The target is an Imm33-like domain-containing protein from Flavobacteriales, possibly a single domain of it.

Target sequence: MENQESGVLKRYIELQKLTCKKYNSDFTPIDEKFFIGISSNLELEPLNGLRHPKHGKMDGWYIWSGEWSDEDDFFKPLCLEHLIELKPEITKYLGLDIGFRFLTDKNGYEDVWFDENITELK

The site combined an acidic loop (Asp70, Glu71, Asp72, Asp73), an aromatic patch (His52, Tyr62, Trp68, Phe75) and a strand running from Lys76 to Cys79. The binder was an antibody Fv, numbered sequentially along each chain.

Starting design: VH: QVQLEQSGAEVKKPGSSVKVSCKASGPTFTNRSASWVRQAPGQGLEWMGRIYPKSGTTNYAQKFQGRVTFTADKSTATSYMELRSLKSEDTAVYYCARLPSLFPLIYEAVWGLGTTVTVSS VL: DIVMTQSPLSLPVIPGEPASISCRSSQSPPNPYILPEIDWYLQKPGQSPQLLIYLVMMRASGVPDRFSGSGSGTDFTLTISRVEAEDVGVYYCLQKLNLSQRTFGGGTKLEIK

Modelled complex:
Amino acid sequence: MENQESGVLKRYIELQKLTCKKYNSDFTPIDEKFFIGISSNLELEPLNGLRHPKHGKMDGWYIWSGEWSDEDDFFKPLCLEHLIELKPEITKYLGLDIGFRFLTDKNGYEDVWFDENITELK
Amino acid sequence: QVQLEQSGAEVKKPGSSVKVSCKASGPTFTNRSASWVRQAPGQGLEWMGRIYPKSGTTNYAQKFQGRVTFTADKSTATSYMELRSLKSEDTAVYYCARLPSLFPLIYEAVWGLGTTVTVSS
Amino acid sequence: DIVMTQSPLSLPVIPGEPASISCRSSQSPPNPYILPEIDWYLQKPGQSPQLLIYLVMMRASGVPDRFSGSGSGTDFTLTISRVEAEDVGVYYCLQKLNLSQRTFGGGTKLEIK
């Protein structure tokens, strides 16, 4: 079994492993130096995430708040270190395997599920 | 593999219009912007604007606002650039391009071969 | 209104030596944690532009590792660690900070001396 330790993120690894166990996901660690897609506004409700396969230094995570948009400029690239500073409450989800999605809000609602339709790059 | 096929060279008189087509081969026509870029002889690249075919949303560079129109035809996977009130300085090669995007995960660019438009009296 | 200023305009090089091309933006990114969307393109003689680097530093597929990109804030650099004859052409940076204001740099012509 490979273990990957991220320096800045190692304090969250245990919470990520617990979340993976809870939702029957393999643990797929992130690299803090990689980038993800975020919507320009992360202050709406609910917060959503989905994880595509990695490509280059882009992890597969896409994180947005509120309504989805399929415009090709909806997402902007953000480093994972900074996401954790901005939204520490979702860090526990970031170890979920490729294909997993989450939805959460400030009232404690949480939904995590697997979506086979997002497990492949083009 | 995505490829962009552009319409052939055109010779136009000042004051007329030109419409250049760009046909995409491949599955992602409607979910990626089509960008238009021109290059006058001996000059650099100049961004003209873009269209997102799924919604029809357009953005035009300020220099071309009011003179250019982008359209798209989903049934033929073709985008169009129409430039009106042509002047001699509009003589250029006109490219269509698909630039990298974060979603869908596309980390490549595709450029057409260009369409030469010559404006002369 | 974002202006991308490229230097030098012309870059004669001896094969095997390094080369560096600079691109400067007239504006800083409004959010310092968002990675600037800066691309680098090469237009070889008689050809359409081709992507070399996207997102400041990420090499496009098939691009040799002698090409690298770097930069932050308003200053971006394309570096060729060892120039080869096939690298001849005009290099352009492109800023893609928003869909309504994308601008190319003025270009840098790389030539064999």

No experiments stand behind these structures or binding outcomes; all are predictions. Each variant was built on the running best, initially the starting design, and compared with it.

With heavy-chain Tyr107Asn/light-chain Ile34Met, the binder was predicted to hold the target about as tightly as before. Asn107, in CDR-H3, kept the tyrosine's contact with target His55 and added a hydrogen bond. Met34, in CDR-L1, left target Pro77 but still lay against Ile38, Lys76 and Leu78.

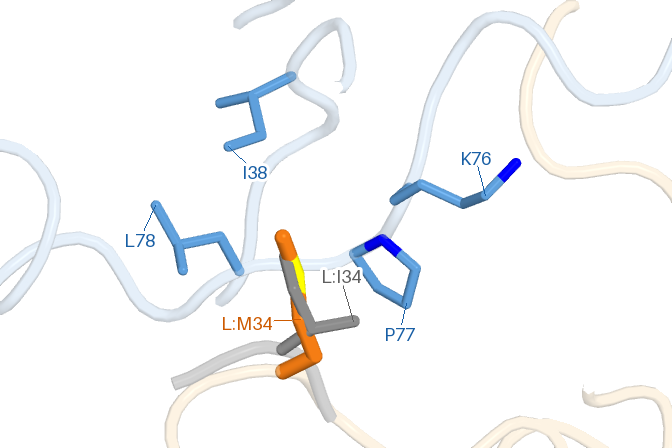
Light-chain Ile34Met beside target Ile38, Lys76, Pro77 and Leu78, with the old side chain gray, the new one orange and the target blue. In every panel, a dashed line is a polar contact in that particular model; the description keeps to bonds found in a majority of the models.

Heavy-chain Ser33Thr/light-chain Met58Ile was likely detrimental to binding. Thr33, in CDR-H1, kept one hydrogen bond to target Asp72 but lost the one made through its backbone. Ile58, in CDR-L2, gave up methionine's contact with target Lys57. Either branched side chain may have fitted less well.

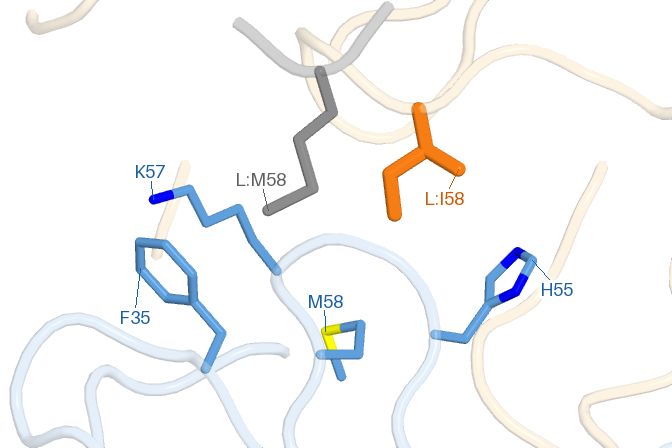
Light-chain Met58Ile with target Phe35, His55, Lys57 and Met58.

For heavy-chain Leu102Met/light-chain Ile34Val, predicted binding deteriorated. Met102, in CDR-H3, reproduced leucine's contacts with target Met58, Phe75, Lys76 and Pro77, and its backbone hydrogen bond to Tyr62. The shorter Val34 no longer reached target Ile38 or Leu78, making it the more plausible cause.

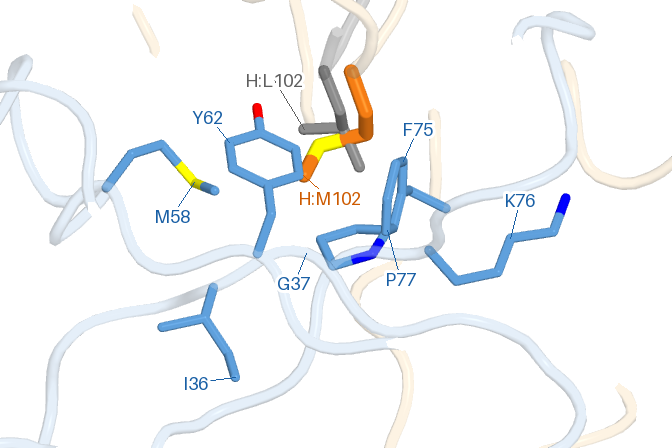
Heavy-chain Leu102Met with target Met58, Tyr62, Phe75, Lys76 and Pro77.

Heavy-chain Leu102Gly/light-chain Leu99Thr was predicted to bind far more loosely. Glycine surrendered all of Leu102's packing and the hydrogen bond to target Tyr62, while Thr99, in CDR-L3, only grazed target Asp73. Stripping a hydrophobic side chain from the middle of the interface probably left a gap and a floppier loop.

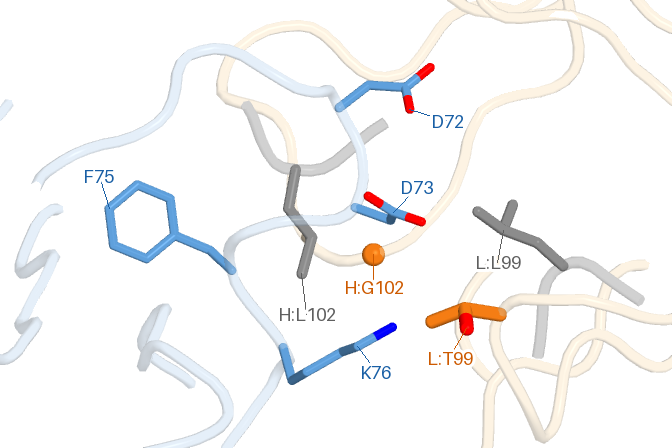
Heavy-chain Leu102Gly/light-chain Leu99Thr near target Asp72, Asp73, Phe75 and Lys76, with the old binder laid onto the new pose.

Heavy-chain Tyr52Arg/Tyr107Phe was likely neutral for binding. Arg52, in CDR-H2, preserved the tyrosine's contacts with target Asp70 and Glu71 and formed salt bridges to both, though heavy-chain Ser55 lost its hydrogen bond to Glu71. Phe107 stayed on target His55 and reached Met58. Heavy-chain Arg50 and Lys54 already paired with these acids, perhaps leaving little to gain.

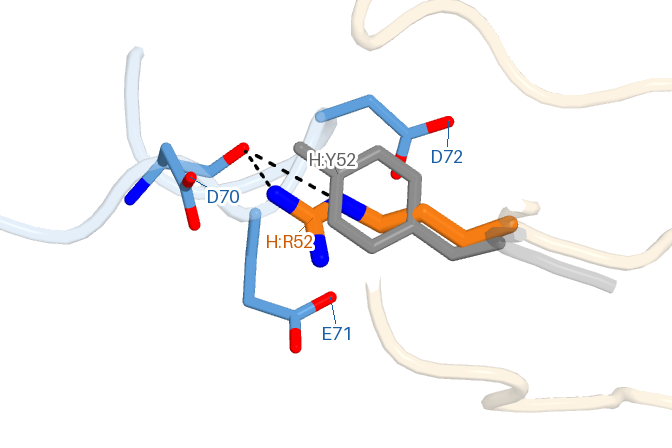
Heavy-chain Tyr52Arg with target Asp70, Glu71 and Asp72.

With heavy-chain Asn31Tyr/light-chain Arg102Asn, modelled binding weakened. Neither position, in CDR-H1 and CDR-L3 respectively, touched the target steadily before or after, so direct contacts did not explain this. The effect may have been indirect, since heavy-chain Phe103 slipped off target His52 and Tyr62.

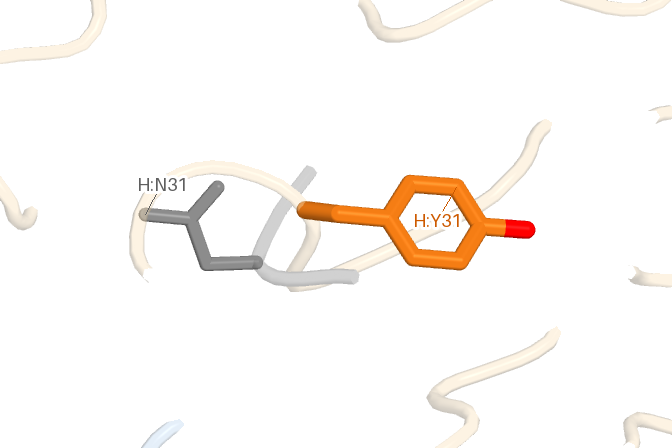
Heavy-chain Asn31Tyr, with no target residue close enough to draw.

Heavy-chain Thr57Asp/Tyr107Arg was predicted to loosen the binder's hold. In CDR-H2, Thr57 had only brushed target Glu71, and aspartate placed a negative charge next to it. Arg107 still rested on target His55. Repulsion from the acidic loop was a reasonable explanation, though it was not tested alone.

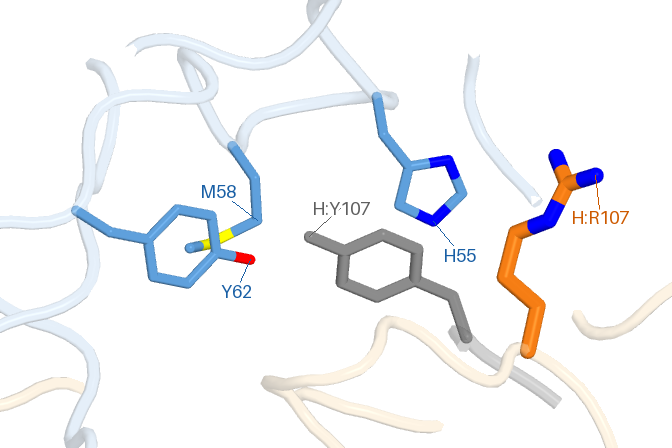
Heavy-chain Tyr107Arg with target His55, Met58 and Tyr62.

Heavy-chain Ser101Lys/Leu102Val was likely beneficial for binding. Ser101, in CDR-H3, had scarcely reached target Asp72; lysine lay against it, formed a salt bridge and hydrogen-bonded to the backbone of Asp70. Val102 lost target Met58 and the Tyr62 hydrogen bond but retained Phe75, Lys76 and Pro77. The added charge pairing may have outweighed those losses. Both substitutions were carried forward.

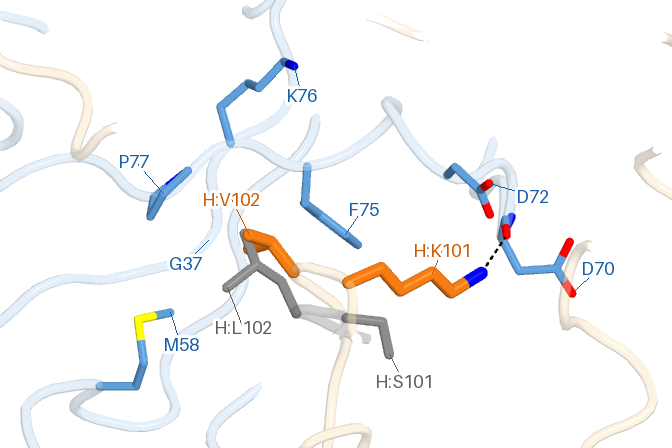
Heavy-chain Ser101Lys/Leu102Val with target Asp70, Asp72, Phe75, Lys76 and Pro77.

For heavy-chain Tyr52Leu/Leu105Asp, predicted binding improved. Leu52 gave up a hydrogen bond to target Asp70 but still packed against Asp70 and Glu71. Asp105, in CDR-H3, left target His52, kept Leu121 and gained Lys122, hydrogen-bonding to its backbone. Heavy-chain Ser55 and Phe103 also made hydrogen bonds to target Glu71 and Tyr62, respectively. A polar residue may have suited this edge of the site, although the credit could not be divided. Both substitutions joined the running best.

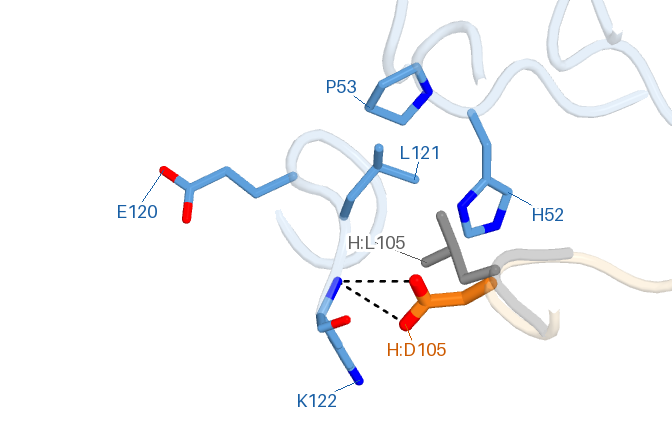
Heavy-chain Leu105Asp with target His52, Leu121 and Lys122.

Heavy-chain Asn31Ser/Ser33Leu was expected to bind less tightly. Asn31 had come to rest against target Asp70, a contact serine lost. Leu33 replaced a hydrogen bond to target Asp72 with nonpolar contact, generally a poor trade beside a carboxylate. Heavy-chain Asp105 also lost its hydrogen bond to target Lys122.

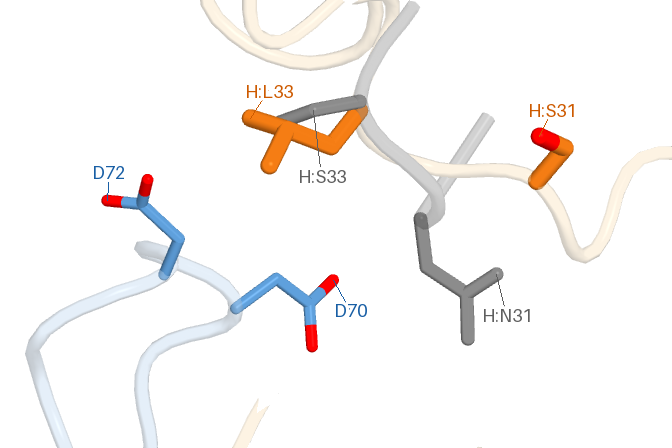
Heavy-chain Asn31Ser/Ser33Leu with target Asp70 and Asp72.

Heavy-chain Thr57Asn/light-chain Met57Phe likely made little difference to binding. Asparagine drew back from target Glu71, which threonine now touched. Phenylalanine, in CDR-L2, kept methionine's contact with target Phe35 and added Lys57. Contacts lost elsewhere may have offset that gain.

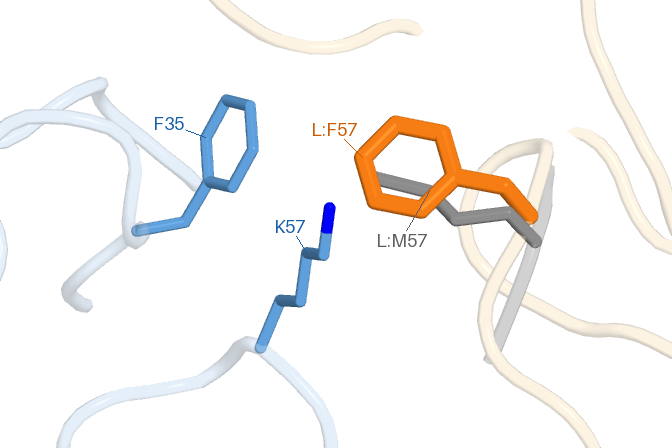
Light-chain Met57Phe with target Phe35 and Lys57.

With heavy-chain Thr57Asn/Tyr107Phe, computed binding held steady. This time Asn57 hydrogen-bonded to target Glu71. Phe107 remained against target His55 and Leu121 but lacked the hydroxyl that had bonded to Tyr62, suggesting that this bond was dispensable or compensated.

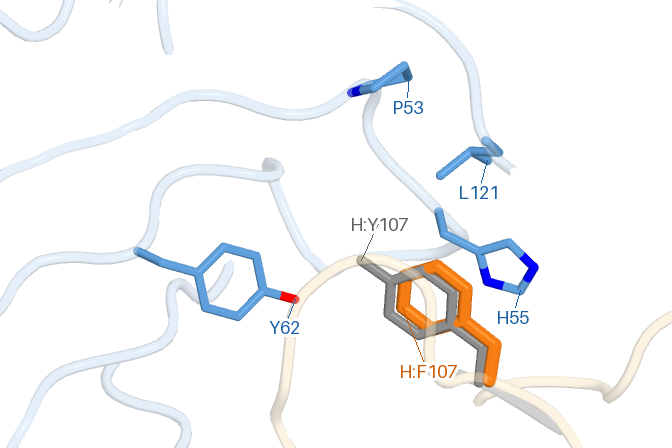
Heavy-chain Tyr107Phe with target His55, Tyr62 and Leu121.

Heavy-chain Phe103Ser/Tyr107Phe was predicted to bind much like the running best. Phe107 behaved as before. Ser103, in CDR-H3, lost phenylalanine's packing against target Trp68, Asp70 and Phe75, along with the backbone hydrogen bond to Tyr62. The contacts did not explain why so much loss was tolerated.

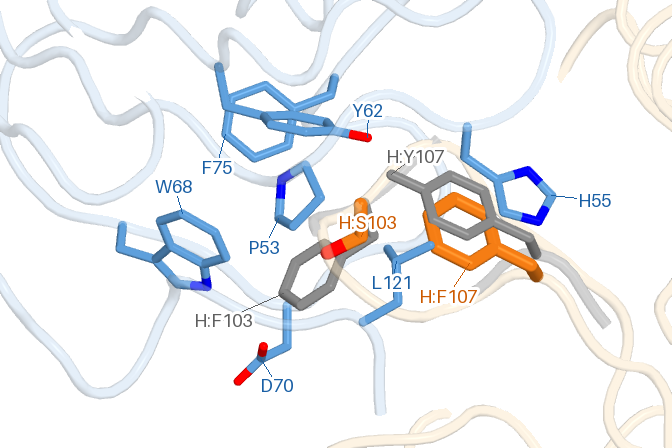
Heavy-chain Phe103Ser/Tyr107Phe with target His55, Tyr62, Trp68, Phe75 and Leu121.

Heavy-chain Val102Trp/Tyr107Leu was likely harmful to binding. Tryptophan kept valine's contacts and added target Gly37, Met58 and Tyr62. However, Leu107 made no lasting contact, abandoning target His55, Tyr62 and Leu121, and heavy-chain Lys101 lost its salt bridge to target Asp72. The bulky ring may have displaced the loop.

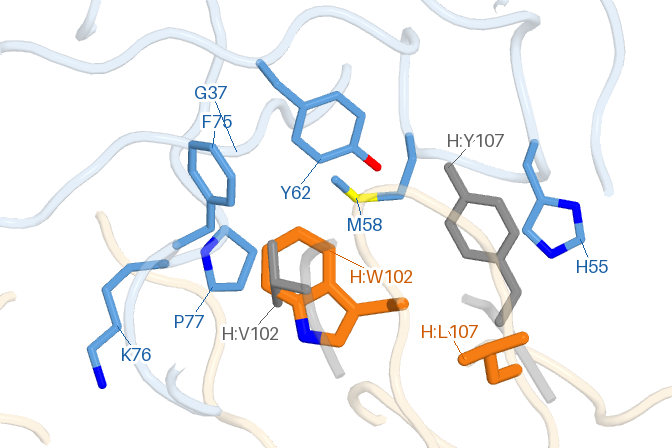
Heavy-chain Val102Trp/Tyr107Leu with target Gly37, His55, Met58, Tyr62 and Phe75.

For light-chain Tyr33Asn/Leu97Asn, predicted binding stayed about level. Asn33, in CDR-L1, lost a backbone hydrogen bond with target Cys79 but kept touching His82 and hydrogen-bonded to it, plausibly an even exchange. Position 97, in CDR-L3, merely skimmed target Lys76 with either side chain.

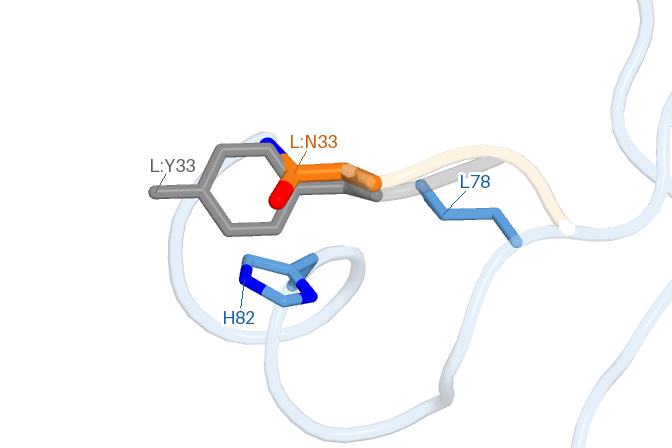
Light-chain Tyr33Asn with target Leu78 and His82.

Heavy-chain Lys101Arg/light-chain Leu99Ser was modelled as binding about equally well. Arginine reproduced lysine's interactions with target Asp70 and Asp72. Ser99 exchanged packing on target Asp72 and Asp73 for hydrogen bonds to Asp73, a natural partner for a hydroxyl, while heavy-chain Asp105 let go of target Lys122.

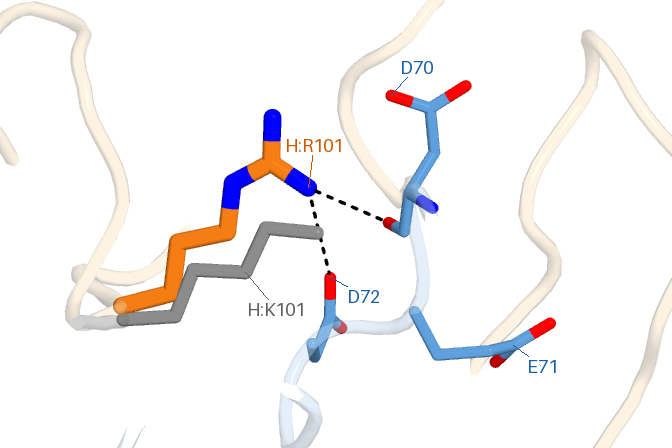
Heavy-chain Lys101Arg with target Asp70, Glu71 and Asp72.

Heavy-chain Lys101Arg/light-chain Ile34Lys was likely unfavorable for binding. Arg101 again preserved the salt bridge. Lys34 stayed on target Pro77 and Leu78 but lost Lys76, possibly through repulsion between like charges. Since arginine had been tolerated in the previous variant, the light-chain substitution was the stronger suspect.

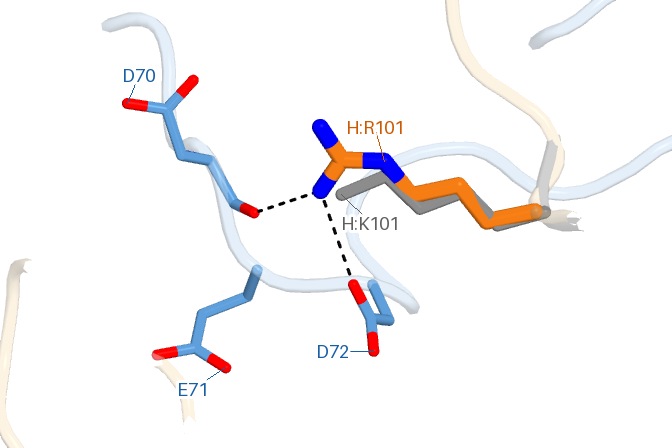
Heavy-chain Lys101Arg beside target Asp70, Glu71 and Asp72.

The best design overall carried heavy-chain Tyr52Leu/Ser101Lys/Leu102Val/Leu105Asp, with the light chain unchanged. It was predicted to bind far better than the starting design, through a confidently modelled interface.

Final design: VH: QVQLEQSGAEVKKPGSSVKVSCKASGPTFTNRSASWVRQAPGQGLEWMGRILPKSGTTNYAQKFQGRVTFTADKSTATSYMELRSLKSEDTAVYYCARLPKVFPDIYEAVWGLGTTVTVSS VL: DIVMTQSPLSLPVIPGEPASISCRSSQSPPNPYILPEIDWYLQKPGQSPQLLIYLVMMRASGVPDRFSGSGSGTDFTLTISRVEAEDVGVYYCLQKLNLSQRTFGGGTKLEIK

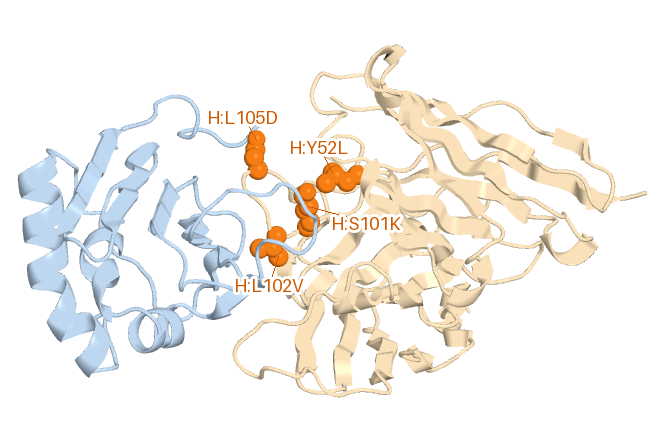
The final complex, with the target pale blue, the binder pale orange and the side chains that differ from the start shown as orange spheres.

The predictions favored meeting the target's acidic loop with positive charges and hydrogen-bond donors: heavy-chain Lys101 or Arg101, supported by Arg50, Lys54 and Ser33. Against target Phe75, Lys76 and Pro77, they favored a modest hydrophobic residue, such as valine, at heavy-chain 102. Light-chain 34 suited isoleucine or methionine, beside Leu35 and Glu37, which held the target strand through a backbone hydrogen bond and a salt bridge. Heavy-chain Leu52 and Asp105 were favored as a pair, whereas heavy-chain 103 and 107 tolerated some variation.

Because substitutions came in pairs, the warnings remain inferences. The predictions disfavored variants with glycine or tryptophan at heavy-chain 102, a larger residue at heavy-chain 33, an acid facing target Glu71, or valine or lysine at light-chain 34. Extra contacts alone did not reliably improve predicted binding.